Our target is a pyridoxamine 5'-phosphate oxidase family protein from Haloferacales.

Here is its sequence: MTFELSDFPYTYTIGMTDRERDEKLSAESVGVLGLAAENTAYCVPVGYHYGDDRLIIRLLFGPQSKKRGYLDKTETAMFVVYGHEGPRDSWSIIVRGSLTRIPDSTFSIAECRSMFGPVRLFGENVDEATVELYELQPTSIVGRRT

We start from this 63-residue minibinder: HDEEEELRSEIYNMLLIIDMLESDLIEVISSGGSGSAFDEEIEEIADDLVKAAKKLRRLLRRS

Structure prediction before any mutation:
Amino acid sequence: MTFELSDFPYTYTIGMTDRERDEKLSAESVGVLGLAAENTAYCVPVGYHYGDDRLIIRLLFGPQSKKRGYLDKTETAMFVVYGHEGPRDSWSIIVRGSLTRIPDSTFSIAECRSMFGPVRLFGENVDEATVELYELQPTSIVGRRT
Amino acid sequence: HDEEEELRSEIYNMLLIIDMLESDLIEVISSGGSGSAFDEEIEEIADDLVKAAKKLRRLLRRS
């Protein structure tokens, strides 16, 4: 008889294979970016693209954006993508690494359109907004699932 | 030359914003929604597109 931890009344997670992780990262378009400054964390949902082993994050800045201040001071950022349909259908991927700004015009508008999903500009004044792209270069990627 | 590169960068940024607004509009229309909330959402995006177009025209006049 094989004793399985999943036979208990609570759900366990296991590590993802590299393929499972890449499939989940490629299939999603929104994650949570974690930044840190002076022992204070700041988290913000952001659009992203994962392809060719590159993780590219689109950041929108208003004229008084808190995220720019945290971005400037963060040495190691955290990026989280997750799904939860229930206790037996959940997963998470946590990426830690450094953010490097991608110079403007590195990607054409058509390329950016294919990389990112729509994002609502709630509360932002579009003629005062700035869009910047950043690459997150991982120092670790840990995926877990049920 | 530095001014020209800055202008290109600003135009690039506005084109990204316009593209994001277009995608948002397509998603709203594709949702199959209706009613006053739906109309209001479309009006907000339309207003934002007008603002973006006005800024793009101002950037053009600087050159």

Every verdict on binding comes from a predicted interface score, and the structures too are computed rather than measured.

The first trial is Ser23His, and predicted affinity increases sharply. Serine, on the binder's first helix, rests against the target's Pro118. Histidine keeps that contact and also reaches target Arg113 and Gly117, although binder Ile17 loses touch with target Val126. The ring probably covers a surface that serine is too small to fill. This design becomes the reference, the running best on which we make the next substitution.

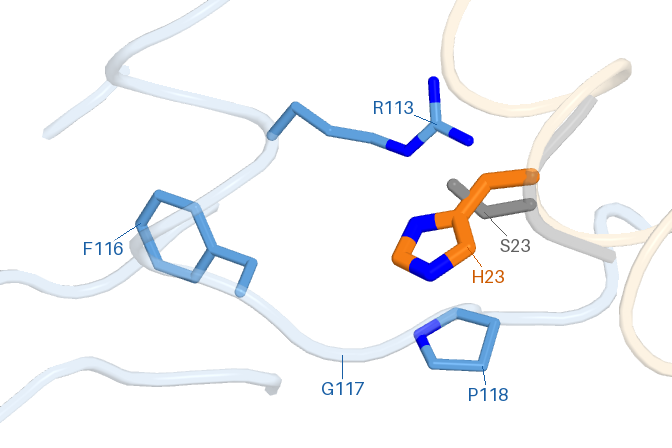
Ser23His beside target Arg113, Gly117 and Pro118, with the old side chain gray, the new one orange and target residues blue. Only one of the repeated predictions is pictured each time, with dashes for its possible hydrogen bonds; only those that persist from model to model count as bonds in the text.

Next comes Leu49Ile, on the second helix, and it is predicted to bind better. Neither side chain has a lasting contact with the target. Elsewhere, binder Glu44 gains a salt bridge to target Arg120, and binder Lys51 meets target Asp127. The altered branching may adjust how the helix sits, but any such effect is indirect. We carry Ile49 forward.

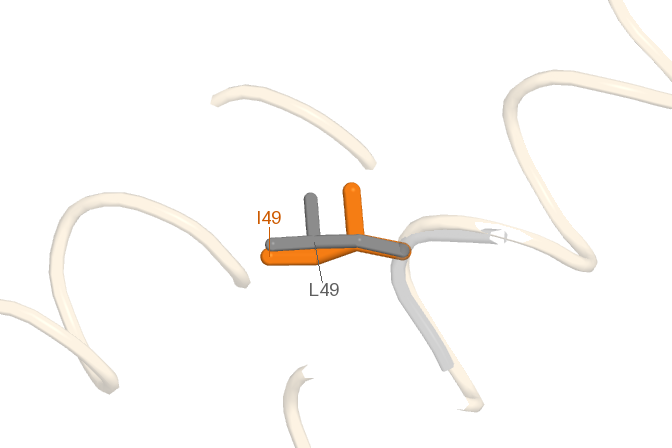
Leu49Ile, with no target residue near enough to draw.

Back on the first helix, Met20Phe is predicted to diminish binding. Methionine lies against the target's Arg58, Leu121 and Val131. Phenylalanine retains Arg58 and picks up Cys112, but gives up Leu121 and Val131. Both side chains are hydrophobic, so shape is the likely issue: a flexible chain can follow a surface that a rigid ring cannot. Met20 stays.

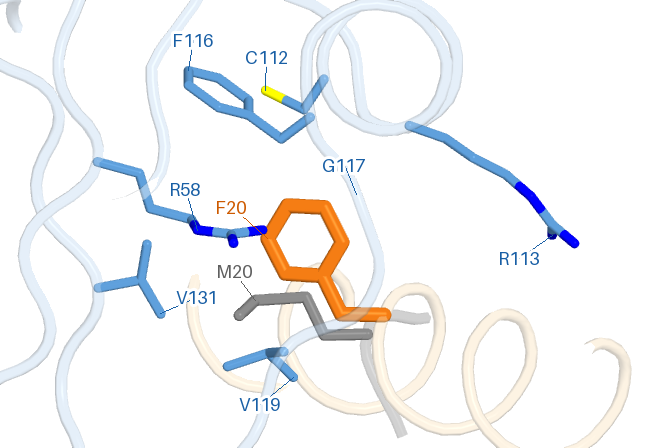
Met20Phe among target residues including Arg58, Cys112, Val119 and Val131.

With Tyr12Phe, predicted affinity is essentially unchanged. Removing the hydroxyl costs a hydrogen bond to the backbone of target Phe107 and a contact with Asp104, while the ring still sits on Ser105 and Ile109. Farther away, binder Met20 gains target Leu60, and binder Glu44 loses its salt bridge. The hydroxyl seems dispensable, but without an advantage for phenylalanine the reference keeps tyrosine.

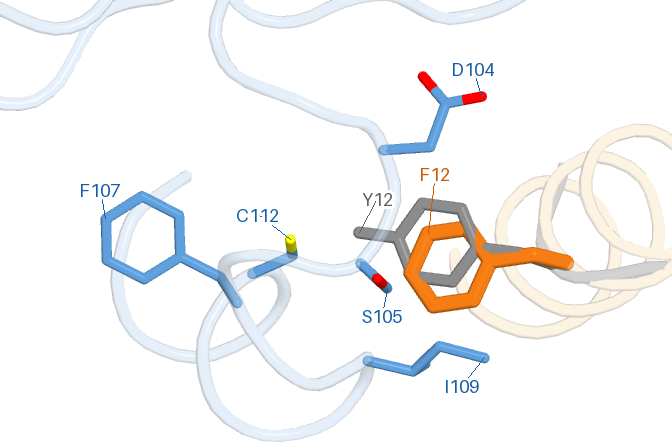
Tyr12Phe next to target Asp104, Ser105, Phe107 and Ile109.

Now take Asp24Ala, which is predicted to destabilize the complex severely. In the reference, this first-helix aspartate leans on target Arg120 and forms a salt bridge with it. Alanine has no charge to offer, and the variant cannot be placed on the target with confidence. We therefore have no new contacts to read, but the lost charge pair is a plausible cause. We keep Asp24.

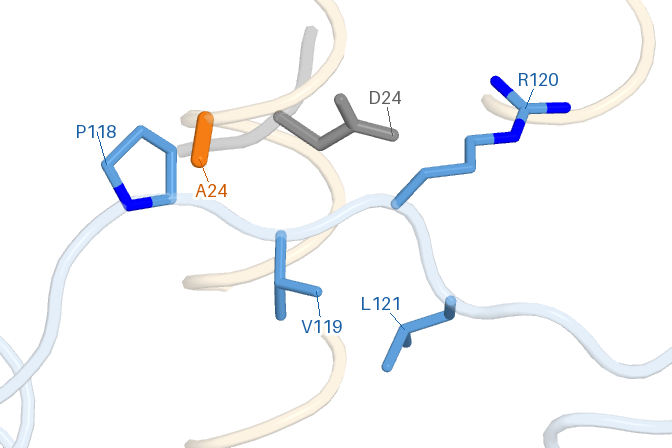
Asp24Ala laid onto the reference pose, near target Pro118, Val119, Arg120 and Leu121.

The next trial combines Tyr12Phe and Asp24Tyr, and it is far inferior by the score. It removes both the hydroxyl that bonds to target Phe107 and the acid that pairs with target Arg120, and no reliable binding arrangement emerges. Because Tyr12Phe alone makes little difference, suspicion falls on position 24. Neither substitution is retained.

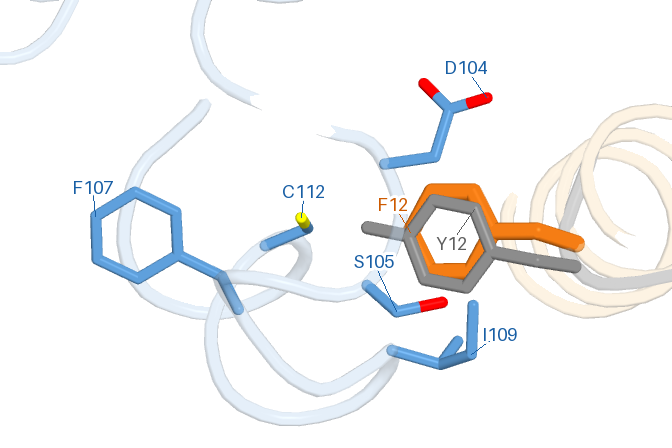
Tyr12Phe from the double variant, overlaid on the reference pose by target Asp104, Phe107 and Ile109.

Together, Glu22Asp and Ile26Glu are predicted to boost binding. Both sit on the first helix, about a turn apart. The shorter acid at 22 preserves the salt bridge to target Arg113, and where isoleucine only grazes that arginine, Glu26 forms a salt bridge of its own. Binder Glu44, meanwhile, lets go of target Arg120. More negative charge around Arg113 is an attractive explanation, though we cannot separate the two substitutions. Both enter the reference.

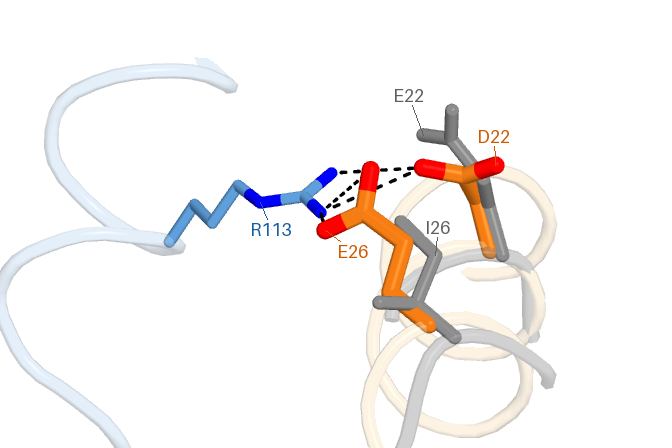
Glu22Asp and Ile26Glu with target Arg113.

When we make His23Asn, predicted affinity decreases. Asparagine still touches target Arg113 and Pro118, but it misses Gly117, and binder Asp24 loses contact with target Val119. Of serine, asparagine and histidine, only histidine reaches Gly117. Glycine leaves the backbone exposed, and a flat ring may be well suited to lying across it. His23 remains.

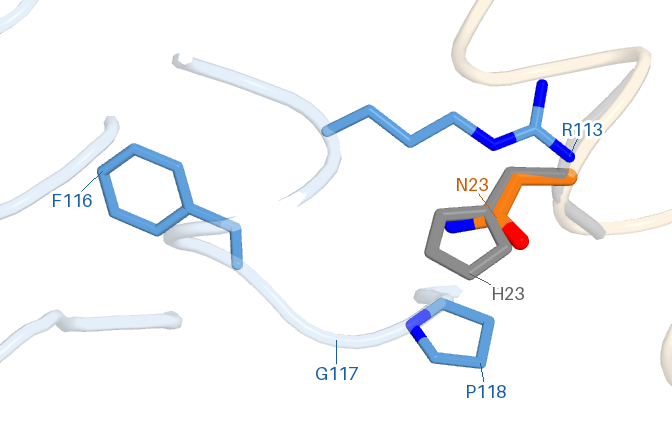
His23Asn against target Arg113, Phe116, Gly117 and Pro118.

Tyr12Phe and Asp24Tyr now appear on the updated reference, and the pair is predicted to bind far worse. Before the change, binder Tyr12 bonds to the backbone of target Phe107, while binder Asp24 touches target Val119 and pairs with Arg120. Afterward, the binder's position is uncertain. The added acid near target Arg113 evidently does not compensate, and the reference stands.

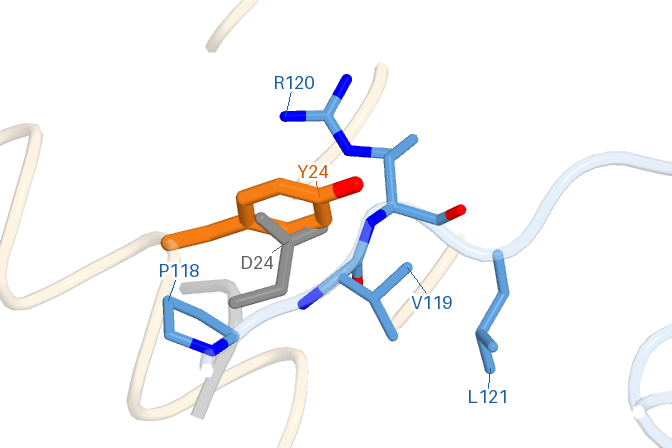
Asp24Tyr from this pair, superimposed on the reference pose near target Val119, Arg120 and Leu121.

On the second helix, Ile42Val with Lys51Arg comes out about level by the score. Position 42 makes no persistent target contact with either side chain. At 51, lysine lies against target Val126, whereas arginine lies against Asp127. This looks like an even exchange between long, positively charged side chains, and neither substitution is adopted.

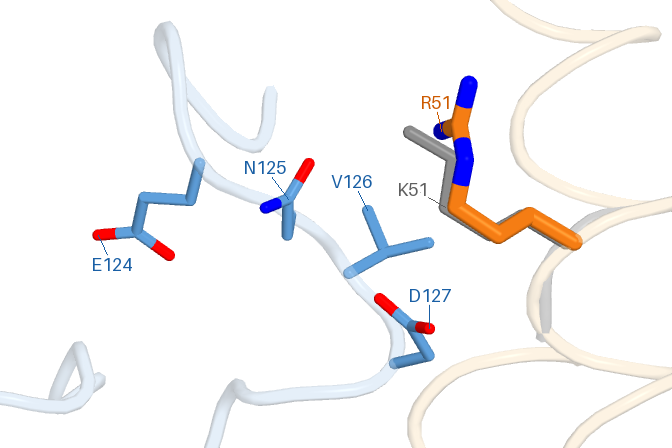
Lys51Arg alongside target Glu124, Asn125, Val126 and Asp127.

What about Asp24Tyr alone? It is predicted to diminish binding greatly. The aspartate's contacts with target Val119 and Arg120 give way to a model with no trustworthy placement, so this substitution needs no help from Tyr12Phe to do the damage. Small alanine and bulky tyrosine fare alike, which points to the missing carboxylate, although tyrosine may also crowd the site. Aspartate stays.

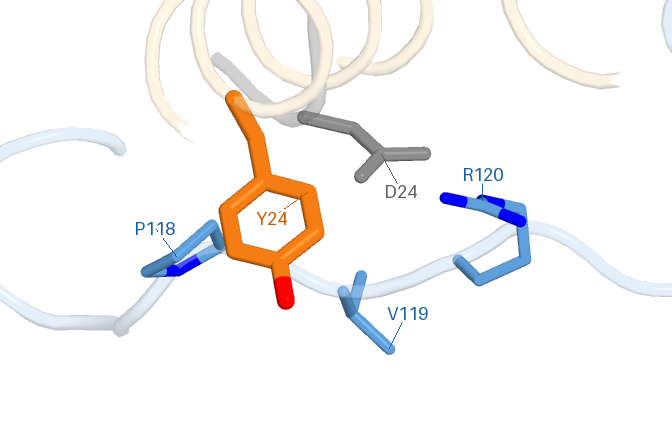
Asp24Tyr alone, set onto the reference pose beside target Pro118, Val119 and Arg120.

Pair Asp22Glu with Asp24Tyr, and predicted affinity decreases steeply. We have seen either acid at binder position 22 form a salt bridge to target Arg113, whereas tyrosine at 24 cannot form one to target Arg120. The new complex is too uncertain to inspect, but Asp24Tyr would be enough to explain the result. We take neither substitution.

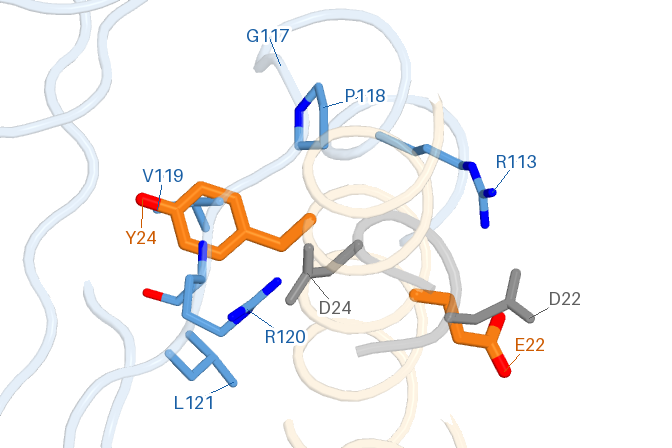
Asp24Tyr and Asp22Glu laid onto the reference pose, with target residues including Arg113 and Arg120.

Asp24Tyr with Glu44Ser is predicted to destabilize the complex badly. Binder Glu44 has no stable target contact in the present reference, so serine removes little that we can see. Again the acid facing target Arg120 is gone, and again the binder finds no dependable position. The reference is unchanged.

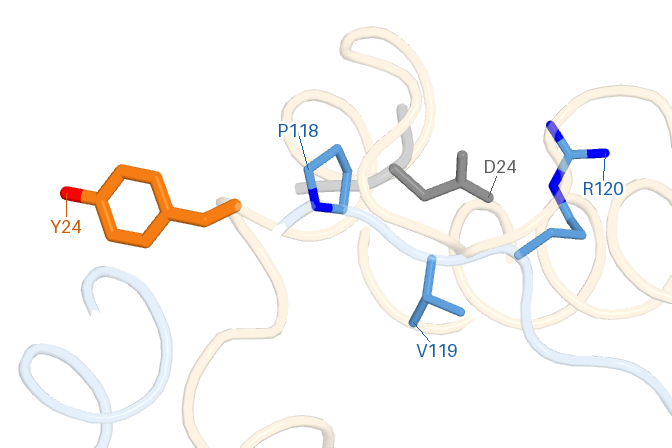
Asp24Tyr from this variant, overlaid on the reference pose at target Pro118, Val119 and Arg120.

Near the end of the second helix, Arg61Ala is predicted to bind about as well as the reference. Neither arginine nor alanine engages the target consistently, which probably explains why so large a change in size and charge has so little effect. We leave Arg61 in place.

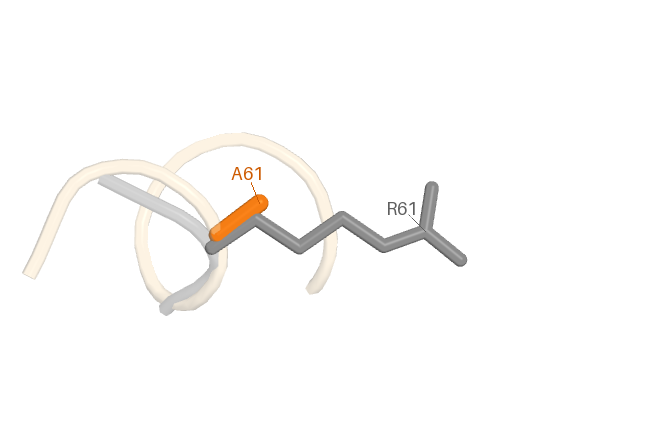
Arg61Ala, with no target residue within drawing range.

Asp19Arg, on the first helix, is far inferior by the score. The aspartate nestles against target Ile109 and Arg113 and makes a salt bridge to the latter. With arginine there is no convincing bound arrangement. Reversing the charge likely turns attraction into repulsion, while adding bulk as well. Asp19 is kept.

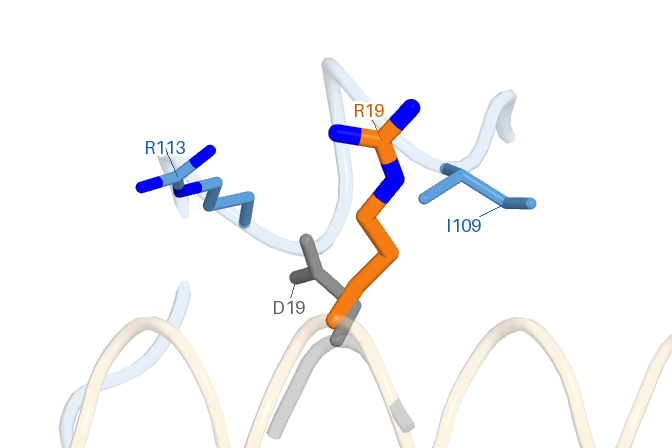
Asp19Arg with target Ile109 and Arg113.

Lys51Arg by itself leaves predicted affinity about where it is. Lysine rests on target Val126, while arginine only brushes Val126 and Asp127. As in the earlier paired trial, the exact contact here seems to matter little, at least between these two basic residues. The reference retains lysine.

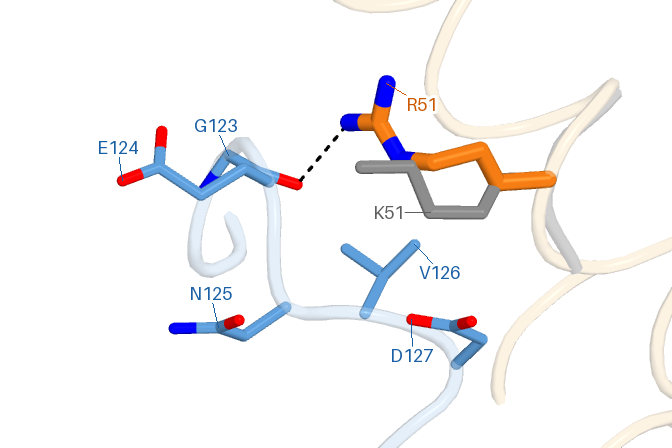
Lys51Arg near the target stretch from Gly123 to Asp127.

The combination of Leu16Ile and Met20Thr is predicted to bind much worse. On the first helix, isoleucine at 16 keeps leucine's target partners, Ile109, Cys112 and Val131. Threonine at 20 loses methionine's contacts with target Arg58, Leu60 and Val131 and merely skims Val119. Binder Glu41 also loses touch with target Arg120. Short, polar threonine may leave a gap that methionine fills, but neither substitution is tested alone, so the branching at 16 may contribute. Both are set aside.

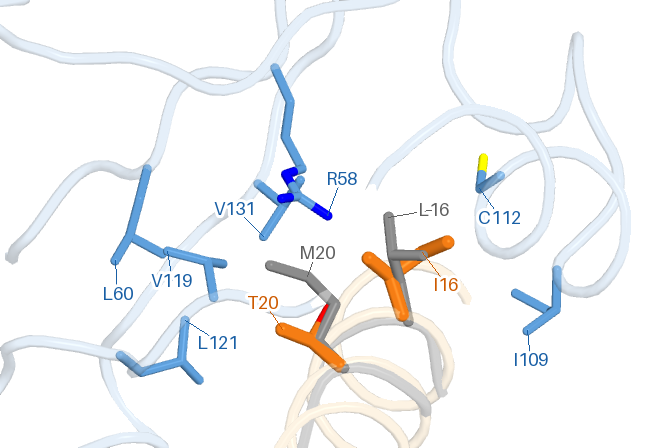
Leu16Ile and Met20Thr amid target Arg58, Leu60, Ile109, Cys112, Val119 and Val131.

With Glu27Phe, predicted affinity decreases dramatically. This first-helix glutamate sits against target Pro118, and the phenylalanine variant has no well-defined placement. Aromatic rings often sit comfortably on proline, so the contacts do not explain this result. We keep Glu27.

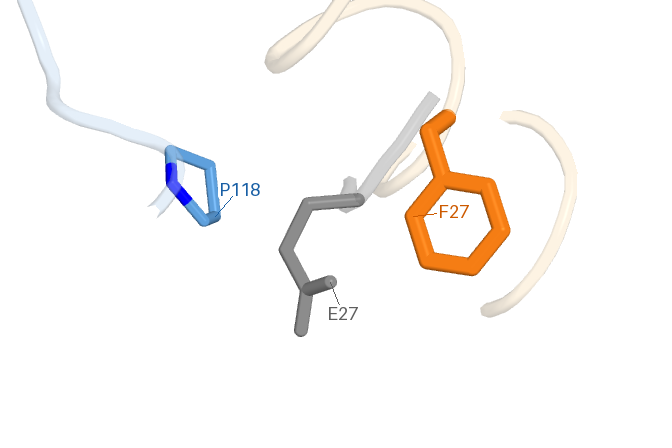
Glu27Phe superimposed on the reference pose next to target Pro118.

The best design overall therefore carries Ser23His, Leu49Ile, Glu22Asp and Ile26Glu. It is predicted to bind far better than the starting design, and its interface is modelled with confidence.

Its sequence is: HDEEEELRSEIYNMLLIIDMLDHDLEEVISSGGSGSAFDEEIEEIADDIVKAAKKLRRLLRRS

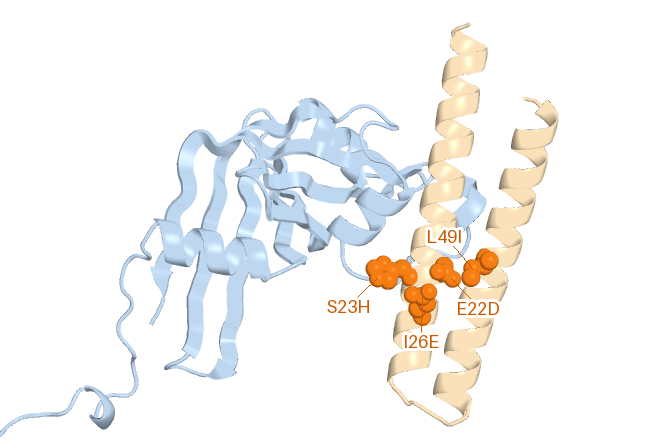
The whole final complex, with the target pale blue, the binder pale orange and the side chains that differ from the start as orange spheres.

So what does this target want from a binder? The predictions favor a first helix that presents acids to the target's arginines. Binder Asp19, Asp22 and Glu26 gather around target Arg113, while binder Asp24 pairs with target Arg120, joined by Glu41 from the binder's second helix. They also favor histidine at 23, lying across target Gly117 and Pro118, and a long, flexible, hydrophobic methionine at 20, reaching target Arg58, Leu60 and Val131.

Binder Tyr12, Leu15 and Leu16 cover target Ile109, and phenylalanine serves about equally at 12. Binder Ser9, Asn13 and Lys55 supply hydrogen bonds whose importance is untested. On the second helix, the predictions prefer isoleucine to leucine at 49 and tolerate the substitutions tried at 42, 51 and 61.

What the predictions advise against is removing the acid at 24, reversing the charge at 19, shrinking His23, putting phenylalanine at 20 or 27, or combining isoleucine at 16 with threonine at 20.